Fitting a nanobody to a YlxR domain protein

How can a binder grip a surface where charged, polar and oily groups sit side by side? Covering a nonpolar group is favorable, but covering a polar one strips away water that the binder must make up for. The target posing this problem is a YlxR domain-containing protein from Propionibacteriales, possibly just one domain of it. Every structure and outcome here comes from a prediction model, with no binding measured.

Target sequence: MDSLLGDTRHEDGPVRTCVGCRQRATKRELLRVVARSDSDDQDASWSVEPDPTGSAAGRGAHLHPTDTCLALAERSRAFARALRHDVRGRGVLRLDRLREHLAARTTTN

Starting nanobody: QVQLQESGGGLVQAGGSLRLSCAASGSDISESVVTWYRQAPGKQREWVATMLVDGEPFYASSVEGRFTLSRDNAKNTVYLQMNSLKPEDTAVYYCNLLKYVNEYWGQGTQVTVSS

Predicted complex (target, then binder):
Amino acid sequence: MDSLLGDTRHEDGPVRTCVGCRQRATKRELLRVVARSDSDDQDASWSVEPDPTGSAAGRGAHLHPTDTCLALAERSRAFARALRHDVRGRGVLRLDRLREHLAARTTTN
Amino acid sequence: QVQLQESGGGLVQAGGSLRLSCAASGSDISESVVTWYRQAPGKQREWVATMLVDGEPFYASSVEGRFTLSRDNAKNTVYLQMNSLKPEDTAVYYCNLLKYVNEYWGQGTQVTVSS
Repeated sequence: MDSLLGDTRHEDGPVRTCVGCRQRATKRELLRVVARSDSDDQDASWSVEPDPTGSAAGRGAHLHPTDTCLALAERSRAFARALRHDVRGRGVLRLDRLREHLAARTTTN
Repeated sequence: QVQLQESGGGLVQAGGSLRLSCAASGSDISESVVTWYRQAPGKQREWVATMLVDGEPFYASSVEGRFTLSRDNAKNTVYLQMNSLKPEDTAVYYCNLLKYVNEYWGQGTQVTVSS
């Protein structure tokens, strides 16, 4: 119960849950990801792609941009569930694009 | 400042057991996600196991059923019990602590499994 002056909770910003570690965090701390096909044919493989601007169409999920949370999401199969891309054992979402994005990232603040 | 101290490594025969410890100072380990990684010479770092804040553990498929995480909040320490060790488990094991976007690493402890 804070004062209504200014009426902004903007310092905190929107809160999301990291699909890897399951901790709640501000949207600023998290990276949005989406599922994308590599082509538009029926045999297209799918990948999890970073969406840093938040503008990509479709269902998204959020992830701390760290190796740990990527590994957790992979082991718990969280991406398929969160992105509604349930292709157990057949059309597994590839993570190479996301892994490259995280590897290229510098987390200096 | 957060510091992590790994211990418990050593030389062990295949089929043997070791218990690694990761003791933290400067942060409450119960508020963090704690991860073990390992790295063998000339290889990329490999995720081994993670304990979430609520205590739920996750394991890499290569170690599931053989390695067990536990946590002692009073000692601010996470343990990795490693049973049925194989030569391919030989590596430096690193403890990693994640609190929001901040990541902290220990110095590593050597585990060597002889055949």

Numbering is sequential along each chain and follows no antibody scheme. Replacements are always in the binder, whose variable loops are CDR1, CDR2 and CDR3. Each variant is built on the current lead and compared with it. Initially that is the starting nanobody, which has no reliable pose on the target and so no contacts to describe.

Problem: What does Thr50Met + Tyr59Gln do, lengthening one CDR2 side chain and removing a ring from another?

Solution: The variant ranks worse and is dropped. Its placement stays uncertain, so contacts offer no explanation.

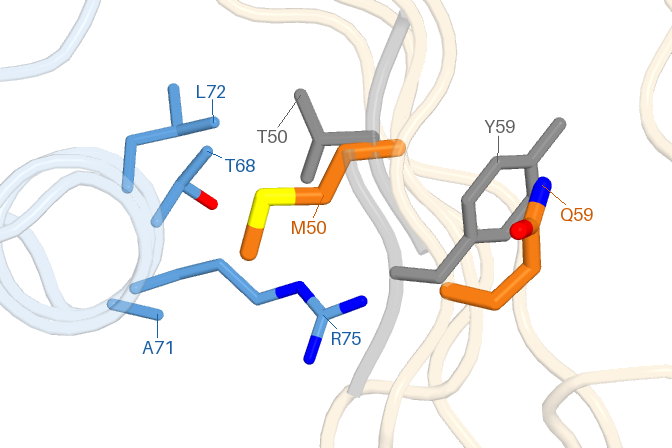
Thr50Met + Tyr59Gln near target Thr68, Ala71, Leu72 and Arg75, with old side chains gray, new ones orange and target residues blue. Each close-up shows one of several predicted models, with close polar atoms joined by dashes; the text counts only contacts that most of the models share.

Problem: How does Leu52Glu + Tyr100Gln fare, making a CDR2 and a CDR3 position more polar?

Solution: It is expected to hurt. No dependable pose emerges, and the current lead stays.

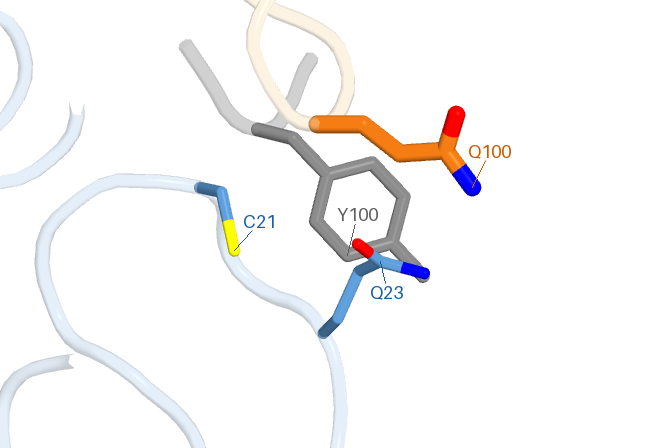
Tyr100Gln near target Cys21 and Gln23, with the old binder laid onto the new pose.

Problem: What if Phe58Glu + Leu98Lys puts charges in place of nonpolar residues in CDR2 and CDR3?

Solution: The pair is predicted to be harmful and is discarded, with the binder still unplaced.

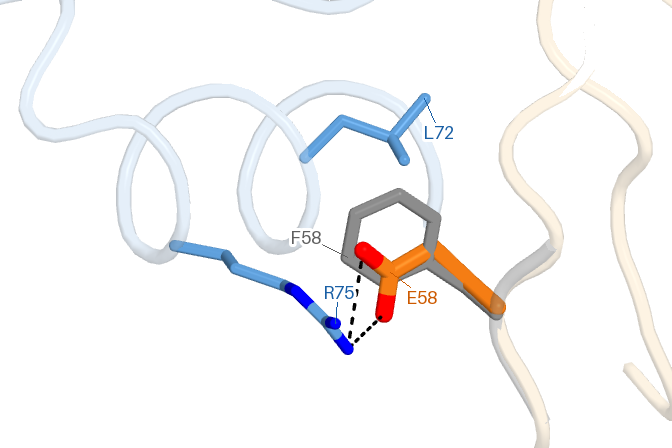
Phe58Glu near target Leu72 and Arg75, with the old binder laid onto the new pose.

Problem: Phe58Ser + Tyr100Ala trades two aromatic rings for small groups. What follows?

Solution: This ranks worse and is set aside. The model again settles on no arrangement.

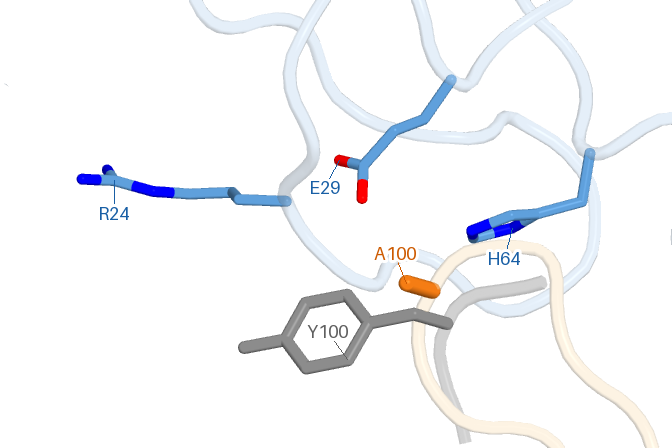
Tyr100Ala near target Arg24, Glu29 and His64.

Problem: How about Leu52Val + Val101Leu, which shortens a nonpolar side chain in CDR2 and lengthens one in CDR3?

Solution: The swap is expected to hurt and is not kept. There is no trustworthy interface to interpret.

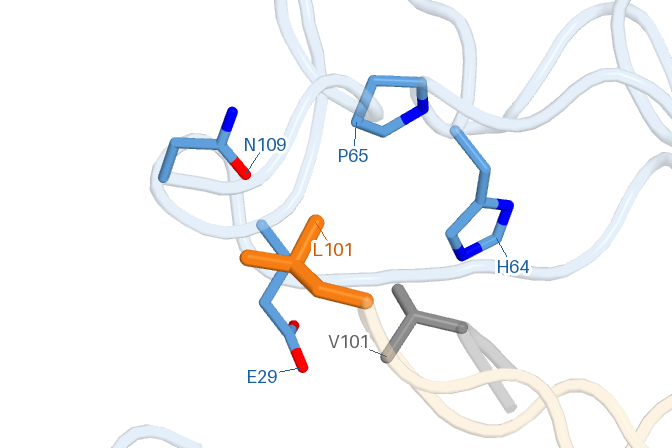
Val101Leu near target Glu29, His64, Pro65 and Asn109.

Problem: Glu31Gly + Tyr100Ile removes a CDR1 charge and puts a branched side chain in CDR3. Does it help or hurt?

Solution: It ranks below the current lead, and its position remains unresolved.

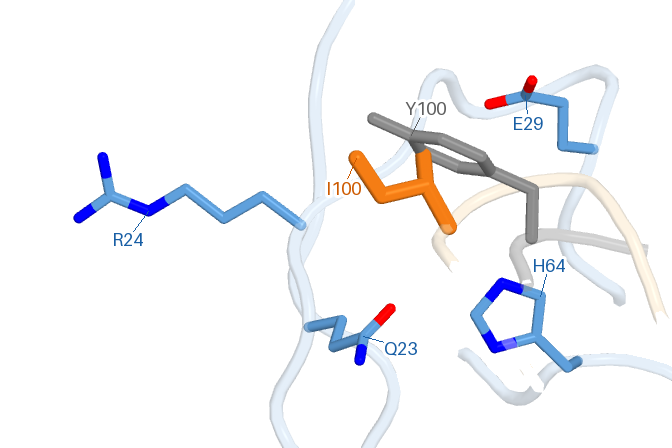
Tyr100Ile near target Gln23, Arg24, Glu29 and His64.

Problem: What comes of Val33Glu + Tyr100Ile, which instead adds a charge to CDR1?

Solution: It too is predicted to be harmful and yields no firm pose. The starting nanobody remains the current lead.

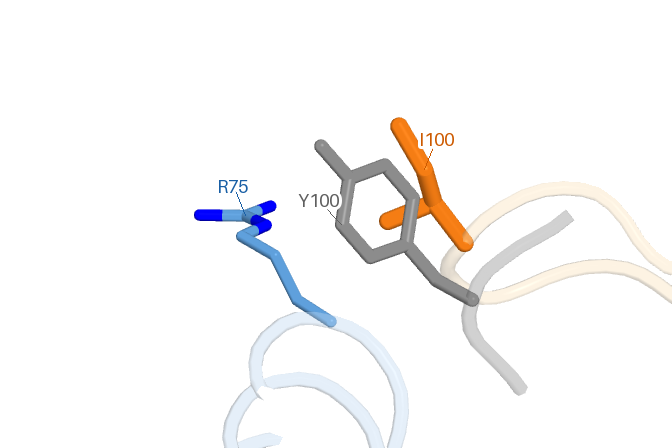
Tyr100Ile near target Arg75, with the old binder laid onto the new pose.

Problem: What about Val33Pro + Tyr100Gly, which stiffens the CDR1 backbone and frees that of CDR3?

Solution: The variant ranks better and becomes the current lead, now with a credible pose. Pro33 rests against target Gln23, while Gly100 makes no consistent contact. Proline may shape its loop and glycine may relieve crowding, but their effects cannot be separated.

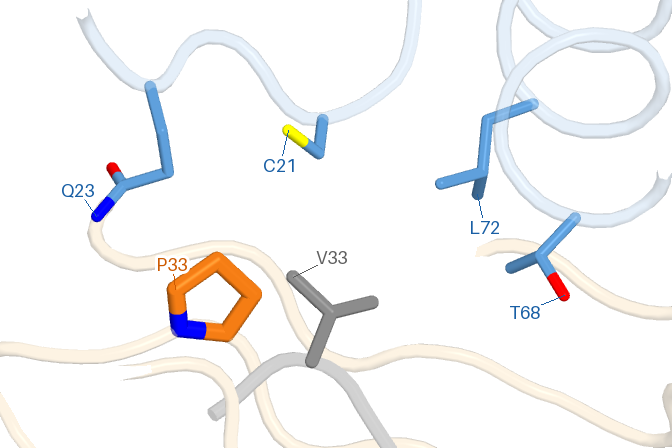
Val33Pro near target Cys21, Gln23, Thr68 and Leu72.

Problem: Binder Glu31 grazes target Gln23, and binder Leu98 lies against target Cys21. What does Glu31Pro + Leu98Phe do?

Solution: It is expected to hurt and is dropped. The pose becomes uncertain again, perhaps because the ring is too bulky or another proline distorts CDR1.

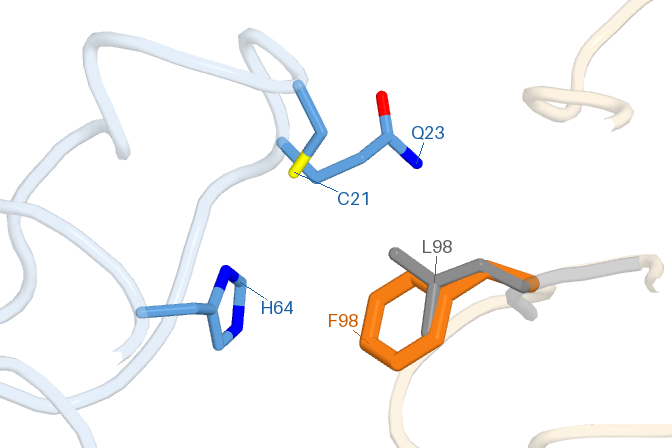
Leu98Phe near target Cys21, Gln23 and His64, with the variant laid onto the earlier design's pose.

Problem: Binder Leu52 touches target Cys21 and Arg22, and binder Glu56 forms a salt bridge with that arginine. How does Leu52Phe + Glu56Asp fare?

Solution: It ranks far better and becomes the current lead. Phe52 meets target Arg22, Leu72 and Ser76, and Asp56 keeps the salt bridge. The pose shifts: binder Pro33 reaches target Cys21, and the binder backbone at Leu98 and Gly100 hydrogen-bonds to target Gln23. Meanwhile binder Tyr37 loses a hydrogen bond to target Thr68, and binder Trp47 and Phe58 leave target Ala71 and Leu72, respectively. A flat ring plausibly suits the space between arginine and leucine, and the shorter acid may hold its charge more steadily, though neither replacement is tested alone.

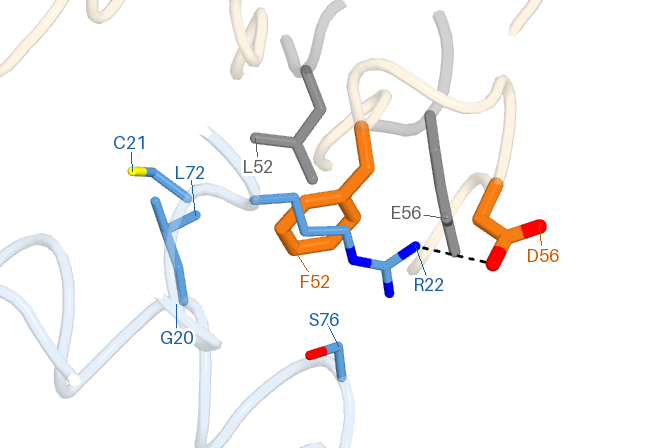
Leu52Phe + Glu56Asp near target Gly20, Cys21, Arg22, Leu72 and Ser76.

Problem: Binder Glu31 still only brushes target Gln23. Binder Leu98 bonds to that glutamine through its backbone and leans on target Thr68. What follows from Glu31Tyr + Leu98Lys?

Solution: The pair is predicted to be very harmful and is rejected. The Tyr31 backbone and binder Ser32 gain hydrogen bonds to target Gln23. Lys98 touches target Thr68 and Cys69 but loses its backbone bond. Partly burying its charge may cost more than the new bonds return.

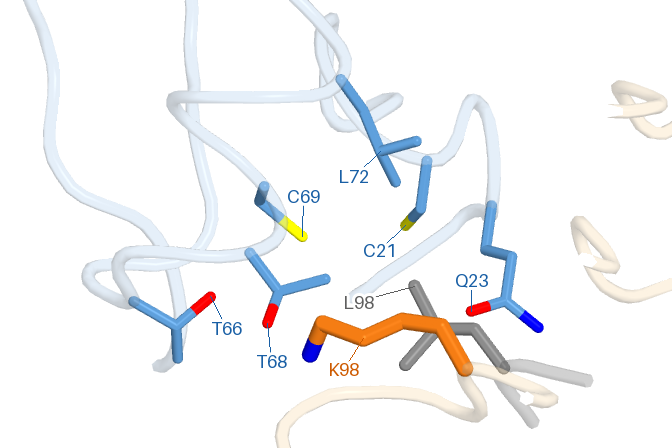
Leu98Lys near target Cys21, Gln23, Thr66, Thr68, Cys69 and Leu72.

Problem: Binder Phe58 sits against target Ser76, and binder Lys99 hardly reaches target Gln23. What is the effect of Phe58Leu + Lys99Arg?

Solution: It is expected to help, and this variant becomes the current lead. Leu58 contacts both Arg75 and Ser76 on a target helix, although binder Phe52 lets go of Ser76. Arg99 stays as marginal as the lysine. Leucine may fit the helix better, but a contribution from Arg99 cannot be excluded.

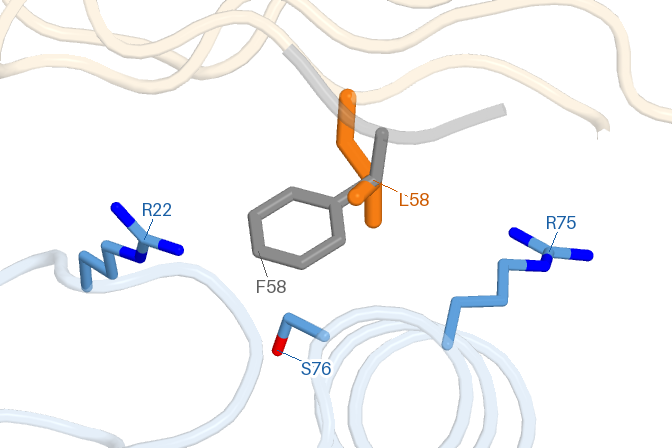
Phe58Leu near target Arg22, Arg75 and Ser76.

Problem: Binder Ser32 skims target Gln23, while binder Leu98 retains its backbone bond there and its contact with target Thr68. How does Ser32Thr + Leu98Asp compare?

Solution: It ranks far worse and is discarded. Thr32 packs against target Gln23, Asp98 keeps both of leucine's contacts, and binder Phe52 regains target Ser76. However, binder Gly100 loses its bond to target Gln23, and binder Val101 leaves target His64 and Thr66. A charge at 98 may unsettle the neighboring stretch of CDR3.

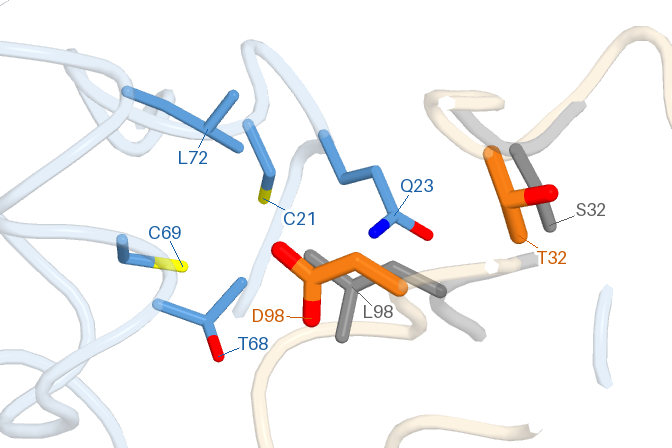
Ser32Thr + Leu98Asp near target Cys21, Gln23, Thr68, Cys69 and Leu72.

Problem: Binder Glu31 lies at the fringe of target Gln23, and binder Phe52 spans target Arg22 and Leu72. What happens with Glu31Met + Phe52Ile?

Solution: The variant is expected to hurt greatly and is not kept. Met31 stays peripheral, and Ile52 finds no lasting contact. Target Arg22 also loses its packing with binder Val53 and its salt bridges to binder Asp54 and Asp56. This suggests that the ring supports the whole CDR2 arrangement around the arginine.

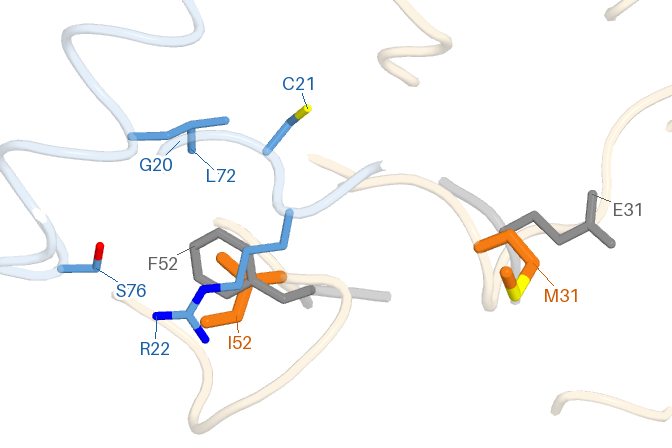
Glu31Met + Phe52Ile near target Gly20, Cys21, Arg22, Leu72 and Ser76.

Problem: Binder Thr50 and Phe52 both touch target Leu72, and Phe52 also covers target Arg22. What does Thr50Ser + Phe52Trp bring?

Solution: It ranks far worse, leaving the current lead in place. Trp52 keeps the old contacts, adds target Cys21 and Ser76, and hydrogen-bonds to the backbone of target Gly20. Binder Tyr37 bonds to target Thr68, and binder Leu98 reaches target Cys21 and Cys69. Yet Ser50 scarcely meets target Leu72, binder Val53 and Asp54 release target Arg22, and binder Leu98 loses its bond to target Gln23. The larger ring may displace its neighbors, and the missing methyl at 50 may add to the cost.

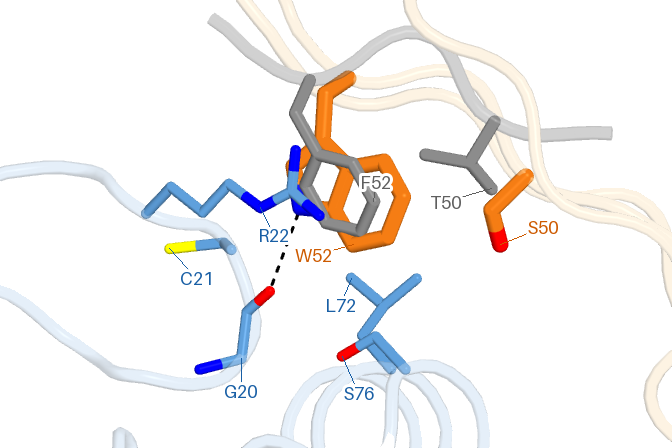
Thr50Ser + Phe52Trp near target Gly20, Cys21, Arg22, Leu72 and Ser76.

Problem: With binder Glu31 just touching target Gln23 and binder Phe52 against target Arg22 and Leu72, how does Glu31Ile + Phe52Thr do?

Solution: It is predicted to be very harmful and is dropped. Ile31 remains marginal, Thr52 only grazes target Arg22, and binder Val53 slips off that arginine. Threonine is probably too small to stand in for the ring.

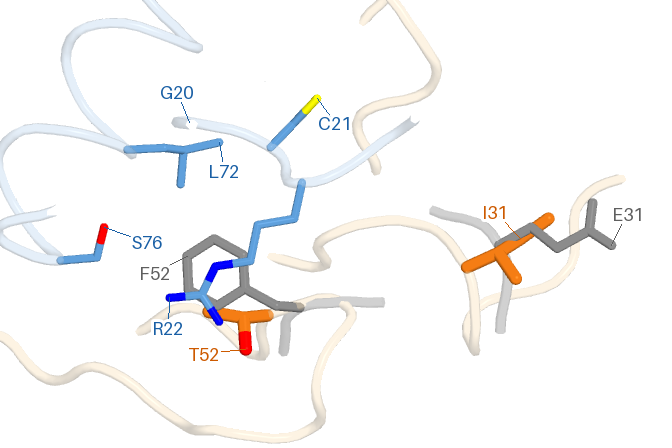
Glu31Ile + Phe52Thr near target Gly20, Cys21, Arg22, Leu72 and Ser76.

Problem: Binder Val53 rests on target Arg22, and binder Leu58 on target Arg75 and Ser76. What results from Val53Thr + Leu58Pro?

Solution: This ranks worse and is set aside. Pro58 keeps both contacts and binder Phe52 adds target Cys21 and Ser76, but Thr53 has no stable partner and binder Asp56 loses its salt bridge to target Arg22. A hydroxyl may suit the arginine's carbon chain poorly, or proline may bend CDR2.

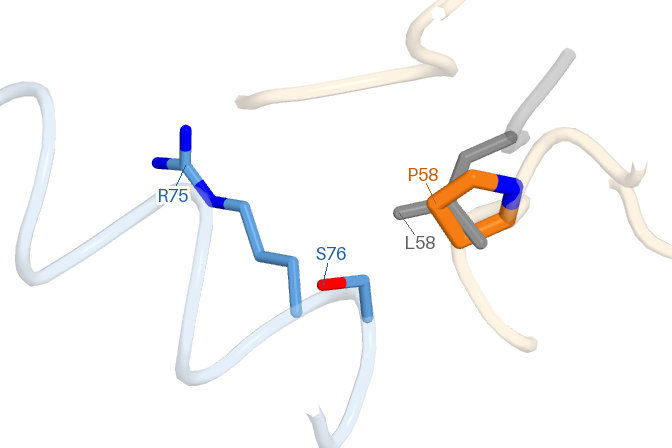
Leu58Pro near target Arg75 and Ser76.

The best design overall carries Val33Pro + Leu52Phe + Glu56Asp + Phe58Leu + Lys99Arg + Tyr100Gly. It ranks far better than the start, and its interface is predicted with confidence.

Final nanobody: QVQLQESGGGLVQAGGSLRLSCAASGSDISESPVTWYRQAPGKQREWVATMFVDGDPLYASSVEGRFTLSRDNAKNTVYLQMNSLKPEDTAVYYCNLLRGVNEYWGQGTQVTVSS

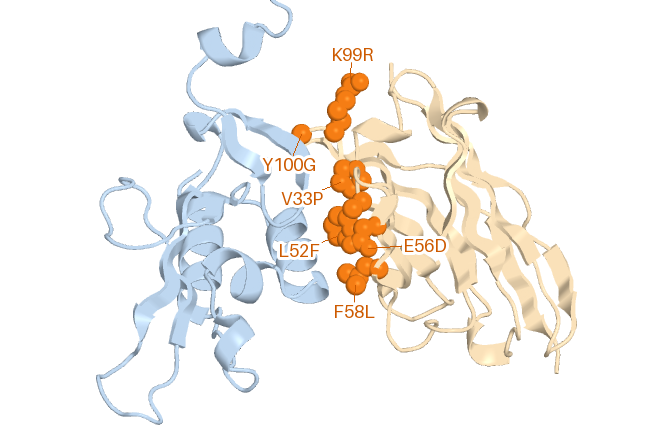
The final complex, with the target pale blue, the binder pale orange and the side chains that differ from the start as orange spheres.

What does this target want? The predictions favor surrounding its Arg22 with both nonpolar packing, from binder Phe52 and Val53, and negative charge, from binder Asp54 and Asp56. Along the target's helical face they favor largely nonpolar partners: binder Phe52 and Thr50 on Leu72, framework Trp47 on Arg75, and binder Leu58 on Arg75 and Ser76.

At target Gln23, the modelled interface relies on backbone hydrogen bonds from binder Leu98 and Gly100, plus packing by binder Pro33, which also covers target Cys21. Binder Leu98 and Glu103 meet target Thr68, the glutamate with a hydrogen bond, and binder Val101 covers target His64 and Thr66.

In the binder, the predictions argue against a charge or a ring at 98, anything smaller or larger than phenylalanine among the residues tried at 52, and threonine at 53 combined with proline at 58. Because all replacements come in pairs, these preferences are inferences. Extra contacts do not appear to pay when they cost those already holding target Arg22 and Gln23.